# Shaping a minibinder against ribosome-recycling factor

The starting design is a 68-residue minibinder that lays its first two helices against ribosome-recycling factor from *Caulobacter vibrioides*. Every structure and outcome here is computed, with each effect reflecting how a predicted interface is rated rather than anything measured.

Target sequence: MAAAEKPVLSRYRDRMDKAVSALKEEFGSLRTGRASASLLDQVMVEAYGSTTPLNAVASVSVPEPRQINVSVWDRGVVVSVEKAIRASGLGLNPVVEGQNLRIPIPPLTEERRRDLQKIAGKYAEQQKIAVRNVRRDANDDLKKAEKDGAIAEDERKKMETEVQKMTDDAIKRIDEALKTKEHEIMQV

Starting binder: SKLLRVILHSARQNGPDLEEKIKHVVKVIRKYGGGMSEEDAYKTVIESPDASPEQKRVARRLLRRLRQ

Modelled complex:
């Protein structure tokens, strides 16, 4: 007969930390009108008979806050790179200057700014829900462990308090990340 | 792999500093190749049949510097 198991709280902390990390990644992918080399990471170029990432045929830099520069290594690939950027669905209009493409990033409209704020708020709420679900699972597991004799009532209560502290910390980190992102959106 | 062949071919084209291009090649390999170490990425270039002798020479020099 298998022995009753004591829950390992670090596993729940890890799940909560993943929710916070997932939020930060979602915010990093959210277009705010600021130029970033990562904006082009998903752009695929037809070159040398193959579909390849833009980074494999060009160097990408950000010389100014709303400009991306793409320096294509092979002159024969420049047209393919331009075409790929235009077709990417990012709303980008490169200006070709020899083997360099200059890509102006337009500033946000007020309507787009409001949309981004709503999206950021939705992302944060989704991760708060995920954190609260982890708390529920942890507390259920602790009650089962007490019922099964793996931990005493005093230990269950102490561990429930620790789970609540982890939850509050994760929620606070989510709120802080949202406030930072909202401030970033307001300034562009 | 196709990515490695393409990037090494493209890096041979007209252009400036081969060292800077090989550093970029390694950066791209790490990004799209599952996050391998910088050392392993240089070794990948060195061992590639698609790398020119010059590209391998540069990659070995850069790997040596990294290990110091």
């Amino acid at each position: 007969m298998a022995a009753a198991e004591k829950p390992v709280l670090s596993r729940y902390r890890d799940r909560m930390d993943k929710a916070v990390s997932a939020l930060k990644e979602e915010f990093g992918s959210l277009r705010t009108g600021r130029a970033s080399a990562s904006l082009l990471d998903q752009v695929m170029v037809e070159a040398y008979g193959s579909t390849t990432p833009l980074n494999a045929v060009a160097s990408v830099s950000v010389p100014e806050p709303r400009q991306i520069n793409v320096s294509v290594w092979d002159r024969g690939v420049v047209v393919s790179v331009e075409k790929a950027i235009r077709a990417s669905g990012l709303g980008l209009n490169p200006v070709v200057e020899g083997q360099n493409l200059r890509i102006p990033i337009p500033p946000l409209t007020e309507e787009r700014r409001r949309d981004l704020q709503k999206i950021a708020g939705k992302y944060a709420e989704q991760q708060k829900i995920a954190v609260r679900n982890v708390r529920r699972d942890a507390n259920d597991d602790l009650k089962k462990a007490e019922k099964d004799g793996a931990i005493a009532e005093d230990e269950r209560k102490k561990m429930e308090t620790e789970v609540q502290k982890m939850t509050d910390d994760a929620i606070k980190r989510i709120d802080e990340a949202l406030k930072t992102k909202e401030h970033e959106i307001m300034q562009v | 792999s196709k990515l490695l062949r393409v990037i090494l071919h493209s890096a041979r084209q007209n252009g400036p500093d081969l060292e800077e291009k090989i550093k970029h090649v390694v950066k791209v390999i790490r990004k799209y190749g599952g996050g391998m170490s910088e050392e392993d990425a240089y070794k990948t270039v060195i061992e590639s049949p698609d790398a020119s002798p010059e590209q391998k020479r540069v990659a070995r020099r850069l790997l040596r510097r990294l290990r110091q």

The binder's first helix runs along the target's Tyr48, Thr52, Pro53, Ala56, Val57 and Asp74. Its second helix meets the target's Asp41, Pro53, Asn55 and Ala58, and both helices touch the target's Trp73. Each round makes one swap in the baseline, the best design so far.

## The loop by Trp73 and the third helix

The binder's Asn14, in the loop after the first helix, only grazes the target's Trp73. Would swapping asparagine 14 to serine make a stronger or a weaker candidate for binding? Stronger, the prediction says. Ser14 packs against Trp73, perhaps because a shorter side chain lets the loop settle closer to the ring. This variant becomes the baseline.

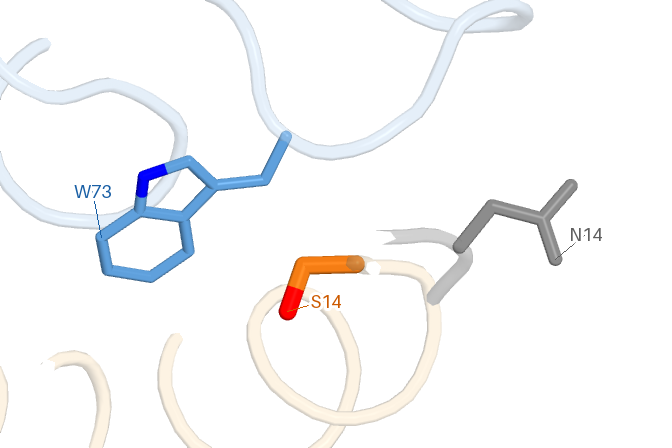
Asparagine 14 to serine beside the target's Trp73, with the old side chain gray, the new one orange and target residues blue. Here and below, any dashes link polar atoms that lie close in one sampled model; some don't hold up in repeat predictions, and the text doesn't count them.

Thr44, in the binder's third helix, has no lasting contact with the target. Which direction does predicted binding move with threonine 44 to serine? Nowhere; it stays about flat. Serine makes no steady contact either, so the lost methyl group probably matters little. The baseline keeps threonine.

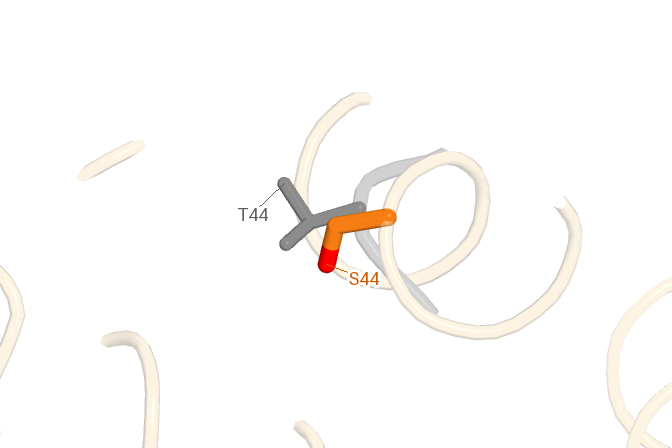
Threonine 44 to serine, with no target residue near enough to draw.

## The second helix against Asn55

The binder's His24 hydrogen-bonds to the backbone of the target's Asn55 and Ala58 and rests on Trp73. Does histidine 24 to arginine reduce predicted binding? Yes, severely. The variant has no reliable pose, so its contacts cannot be read. Histidine's compact ring offers two bonding nitrogens and a flat packing face, an arrangement that long, flexible arginine probably cannot reproduce here. His24 stays.

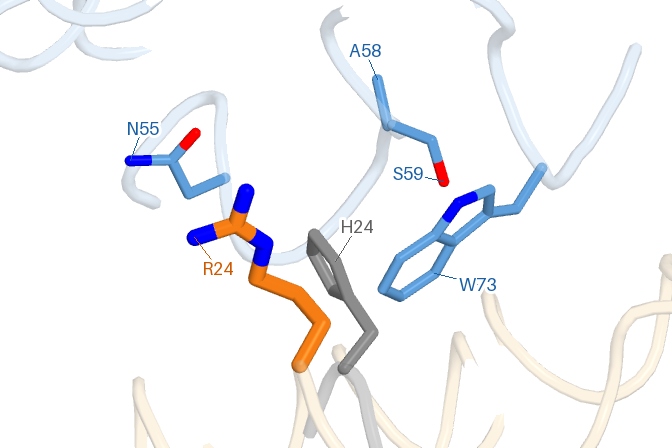
Histidine 24 to arginine, with the target's Asn55, Ala58, Ser59 and Trp73.

Farther along, the binder's Tyr32 lies on the target's Pro53 and hydrogen-bonds to Asn55 and the backbone of Asp41. Does tyrosine 32 to histidine render the binder less effective? Yes, less effective in the model. His32 keeps the Pro53 contact but makes neither hydrogen bond. Either the missing bonds or the smaller, more polar ring could be responsible, and this round cannot separate them. Tyrosine is retained.

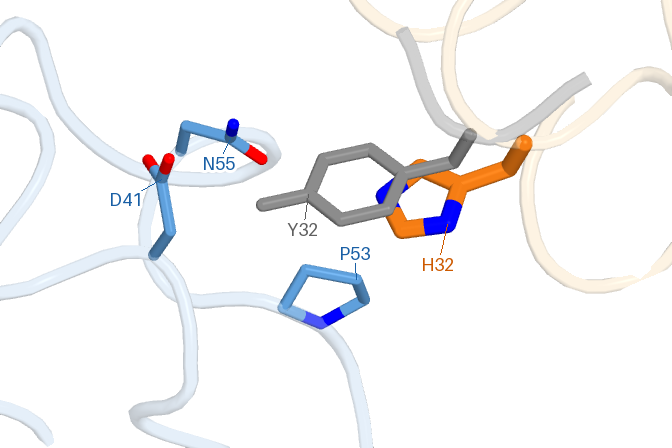
Tyrosine 32 to histidine, with the target's Asp41, Pro53 and Asn55.

## The two ends of the first helix

The binder's Gln13 ends the first helix and leans on the target's Asp74. Would the glutamine 13 to alanine variant be a stronger or a weaker candidate? Weaker, by the computation, and it is set aside. Alanine still touches Asp74, but a methyl group presumably offers this charged residue less than a longer, polar side chain does.

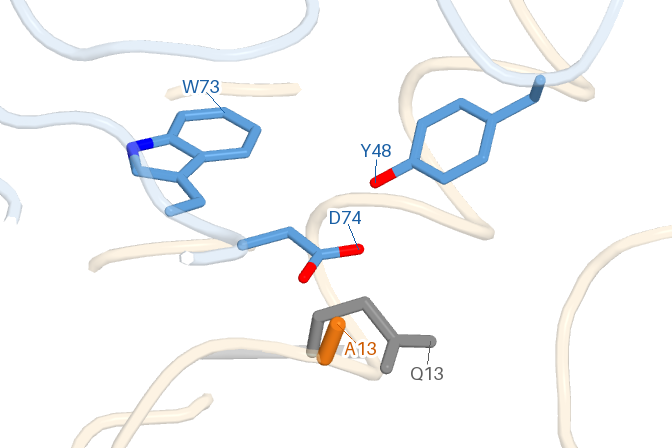
Glutamine 13 to alanine, with the target's Tyr48, Trp73 and Asp74.

At the helix's other end, the binder's Lys2 just brushes the target's Ser50. Which direction does modelled binding move with lysine 2 to glutamate? Upward. Glu2 packs against Ser50, and the binder's Arg5 gains a hydrogen bond to the backbone of the target's Tyr48. A negative charge suits the start of a helix, and it may also help hold Arg5 in position one turn away. Glu2 joins Ser14 in the baseline.

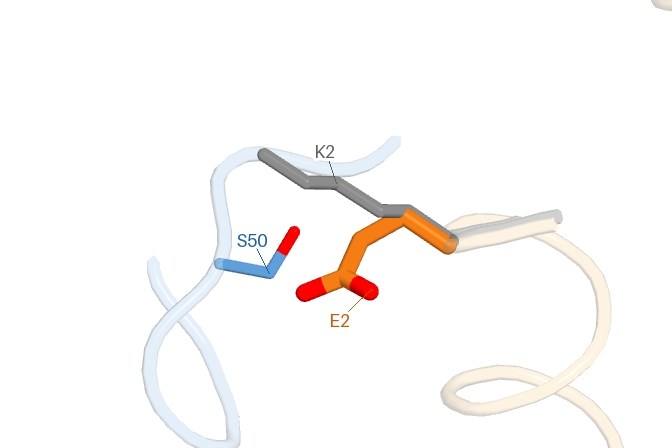
Lysine 2 to glutamate beside the target's Ser50.

The binder's Gln13 still rests against the target's Asp74. Does glutamine 13 to phenylalanine reduce predicted binding? Yes, it does. Phe13 touches Asp74, but the binder's neighbouring Ser14 loses its packing on the target's Trp73, suggesting that the ring disturbs the loop. Since a small and a large nonpolar residue both fall short, this position seems to prefer a flexible, polar one. Glutamine remains.

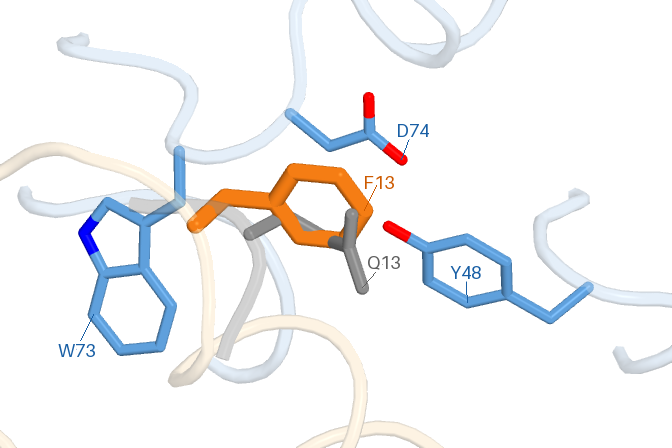
Glutamine 13 to phenylalanine, with the target's Tyr48, Trp73 and Asp74.

## The face over Trp73, Tyr48 and Asn55

Lys21, in the binder's second helix, lies against the target's Trp73. Does lysine 21 to tyrosine render the binder less effective? Yes, it is predicted to be far less effective. Tyr21 reaches Trp73, but the binder's Ala11 and Ser14 both lose contact with it. Lysine's slender chain can probably share the tryptophan with its neighbours, whereas a rigid ring crowds them off. The swap is dropped.

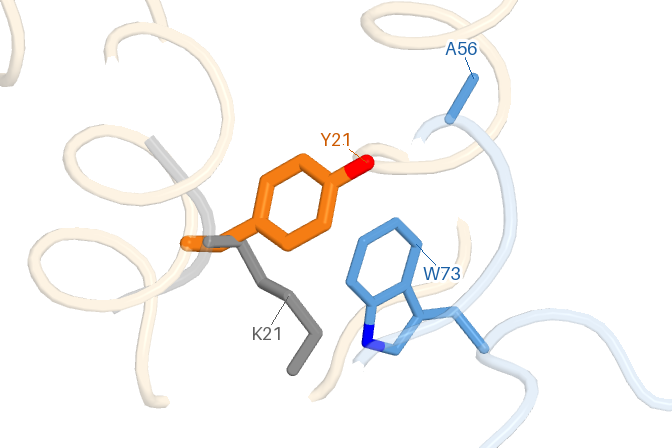
Lysine 21 to tyrosine, with the target's Ala56 and Trp73.

In the first helix, the binder's Arg5 hydrogen-bonds to the backbone of the target's Tyr48. Would arginine 5 to phenylalanine give a stronger or a weaker candidate? Much weaker, according to the prediction. Phenylalanine has no side-chain donor and finds no stable contact. The binder's Glu2 gains a hydrogen bond to the target's Ser50, but that apparently cannot make up for losing arginine. Arg5 stays.

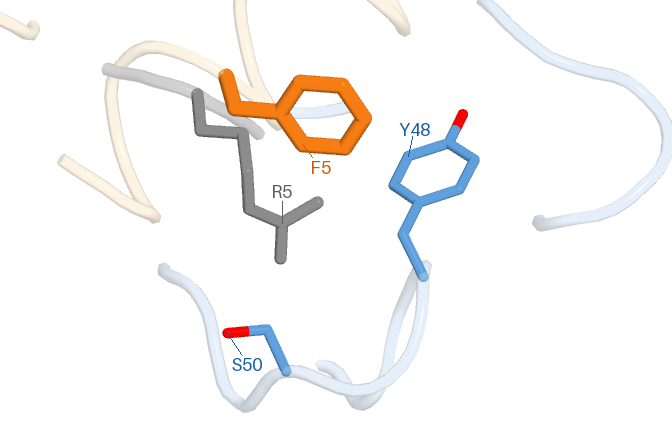
Arginine 5 to phenylalanine, with the target's Tyr48 and Ser50.

The binder's Val28, in the second helix, presses on the target's Asn55. Which direction does computed binding move with valine 28 to serine? Steeply downward. Ser28 hardly reaches Asn55. Although asparagine is polar, what it seems to need from this position is the close cover of valine's branched, nonpolar side chain. Valine is kept.

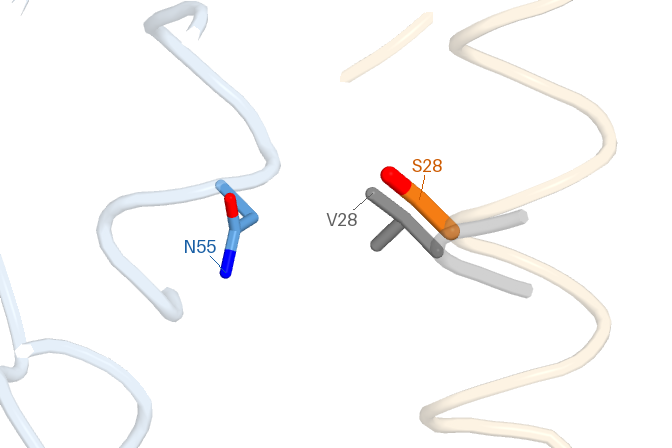
Valine 28 to serine beside the target's Asn55.

Ala11, in the binder's first helix, sits against the target's Trp73. Does alanine 11 to serine reduce predicted binding? Yes, by a wide margin. Ser11 still packs on Trp73, so the contacts do not explain the drop. One possibility is that the added hydroxyl is buried without a hydrogen-bonding partner. The baseline keeps alanine.

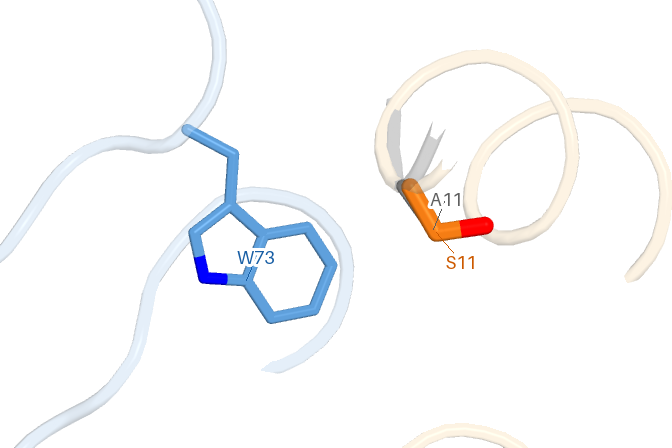
Alanine 11 to serine beside the target's Trp73.

The binder's Val6 nestles against the target's Tyr48 and Thr52. Does valine 6 to tryptophan render the binder less effective? Yes, much less so in the model. No dependable pose emerges, leaving no new contacts to inspect. The likely reading is that a space suited to valine cannot take tryptophan's double ring. Val6 remains.

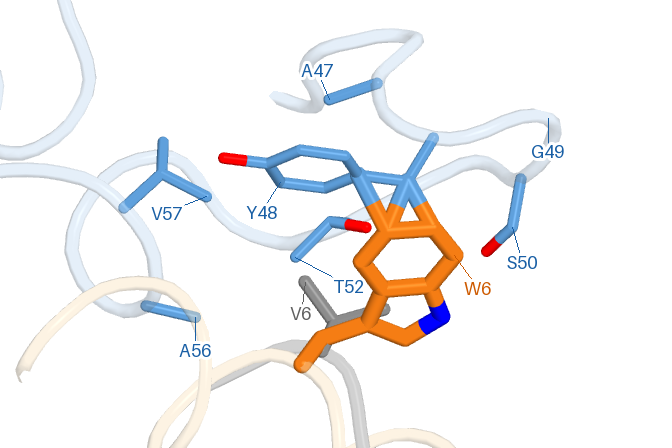
Valine 6 to tryptophan, with the target's Ala47, Tyr48, Gly49, Ser50, Thr52, Ala56 and Val57.

Next door, the binder's Ile7 touches the target's Ala56 and Trp73. Would the isoleucine 7 to alanine variant be a stronger or a weaker candidate? It is predicted to be stronger. Ala7 keeps Ala56 and gives up Trp73, while the binder's second helix gains contacts: Val25 now packs on Trp73, and Val28 on Ala56. Isoleucine may have been propping that helix away from the target. Ala7 enters the baseline alongside Glu2 and Ser14.

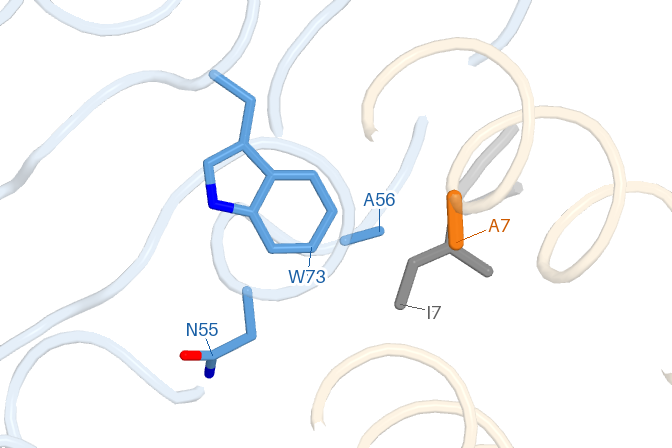
Isoleucine 7 to alanine, with the target's Asn55, Ala56 and Trp73.

## The loops and the edge by Pro53

Pro16, in the loop between the binder's first two helices, makes no consistent contact with the target. Which direction does predicted binding move with proline 16 to methionine? Downward. Met16 reaches the target's Trp73, but the binder's Lys21 and Val25 lose it, and His24 loses its hydrogen bond to the backbone of the target's Ala58. The new contact seems to displace the second helix, and proline's stiffness may also be missed. Proline stays.

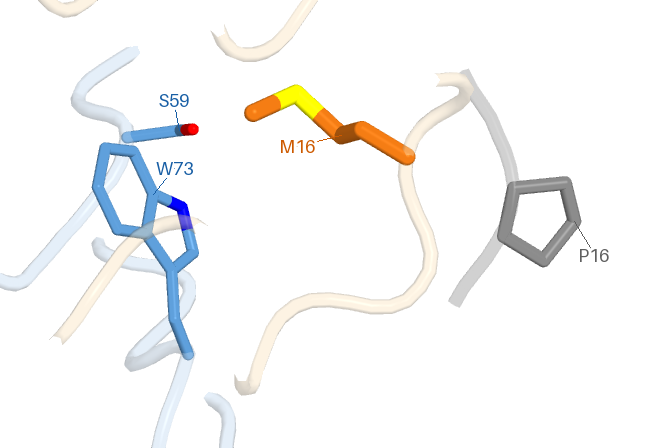
Proline 16 to methionine, with the old binder laid onto the new pose and the target's Ser59 and Trp73 drawn.

Gly33, in the loop after the binder's second helix, also lacks a regular partner on the target. Does glycine 33 to glutamate reduce binding? No, predicted binding holds. Glu33 forms no lasting contact and presumably faces solvent, where a charge is easily accommodated. With no clear gain, the baseline keeps glycine.

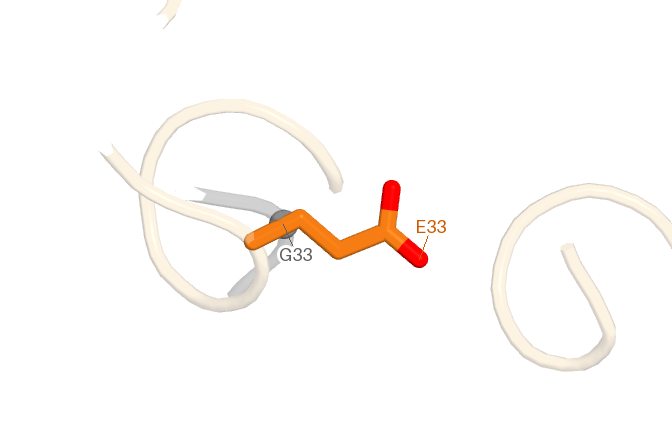
Glycine 33 to glutamate, with no target residue near enough to draw.

In this baseline, the binder's Tyr32 packs on the target's Pro53 and Asn55 and hydrogen-bonds to Asn55 and the Asp41 backbone. Does tyrosine 32 to phenylalanine render the binder less effective? No; it is modelled as about equally effective. Phe32 loses both bonds but packs on Asp41, Pro53 and Asn55. The bonds therefore seem dispensable, and histidine's shortfall more likely came from its smaller, more polar ring. The baseline is unchanged.

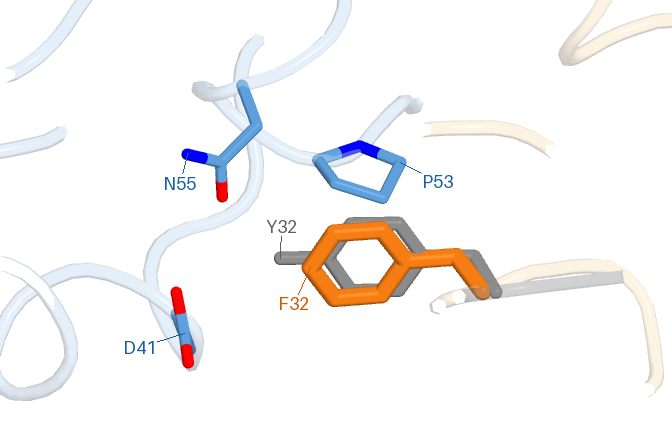
Tyrosine 32 to phenylalanine, with the target's Asp41, Pro53 and Asn55.

The binder's Tyr32 thus keeps its contacts with the target's Asp41, Pro53 and Asn55. Would tyrosine 32 to tryptophan make a stronger or a weaker candidate? Neither; the prediction is roughly equivalent. Trp32 packs on those same residues without the hydrogen bonds. This edge appears to have room for any large aromatic ring, and tyrosine stays in place.

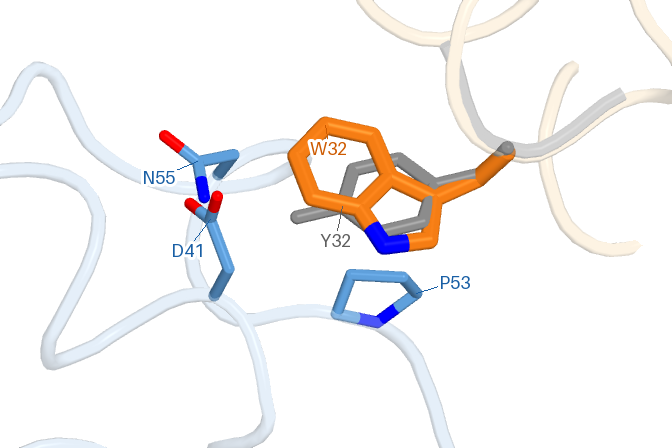
Tyrosine 32 to tryptophan, with the target's Asp41, Pro53 and Asn55.

The binder's Ser14 lies against the target's Trp73. Which direction does computed binding move with serine 14 to tryptophan? Downward. Trp14 also packs on Trp73, so the contacts alone give no explanation. With serine outperforming both asparagine and tryptophan, a small side chain probably fits this loop best. Serine is kept.

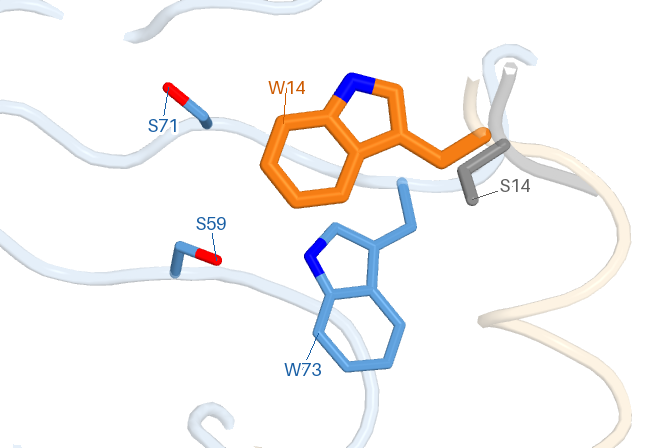
Serine 14 to tryptophan, with the target's Ser59, Ser71 and Trp73.

## What this target wants from a binder

The best design carries asparagine 14 to serine, lysine 2 to glutamate and isoleucine 7 to alanine. It has a confidently modelled interface and is predicted to be a far better candidate than the start.

Final binder: SELLRVALHSARQSGPDLEEKIKHVVKVIRKYGGGMSEEDAYKTVIESPDASPEQKRVARRLLRRLRQ

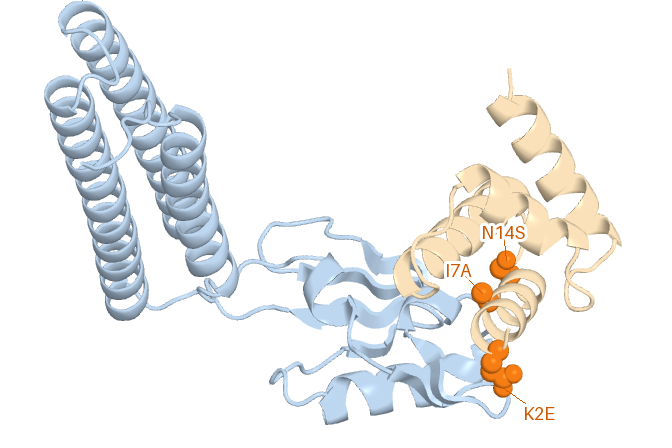
The whole final complex, with the target pale blue, the binder pale orange and the side chains that differ from the start as orange spheres.

Around the target's Trp73 and Ala56, the predictions favor a close fit by modest side chains: alanine at binder positions 7 and 11, serine at 14 and slender lysine at 21, with Val25 able to reach the ring. They also favor compact, nonpolar valine at binder position 6, against Tyr48 and Thr52, and at 28, against Asn55 and Ala56.

Among polar residues, they favor the binder's His24 and Arg5, which both bond to the target's backbone, along with Glu2 beside Ser50 and Gln13 beside Asp74. Binder position 32 does best with a large aromatic ring over Pro53, with or without hydrogen bonds. Positions 33 and 44 tolerated the swaps tried, while Leu3, His9, Ser10 and Lys31, which forms a salt bridge with the target's Asp41, make contacts that were not tested.

The predictions argue against bulky residues at binder positions 6, 13, 14, 16 and 21, against serine at 11 or 28, and against giving up His24 or Arg5. Above all, they disfavor a new contact with the target's Trp73 that comes at the expense of the residues already sharing it.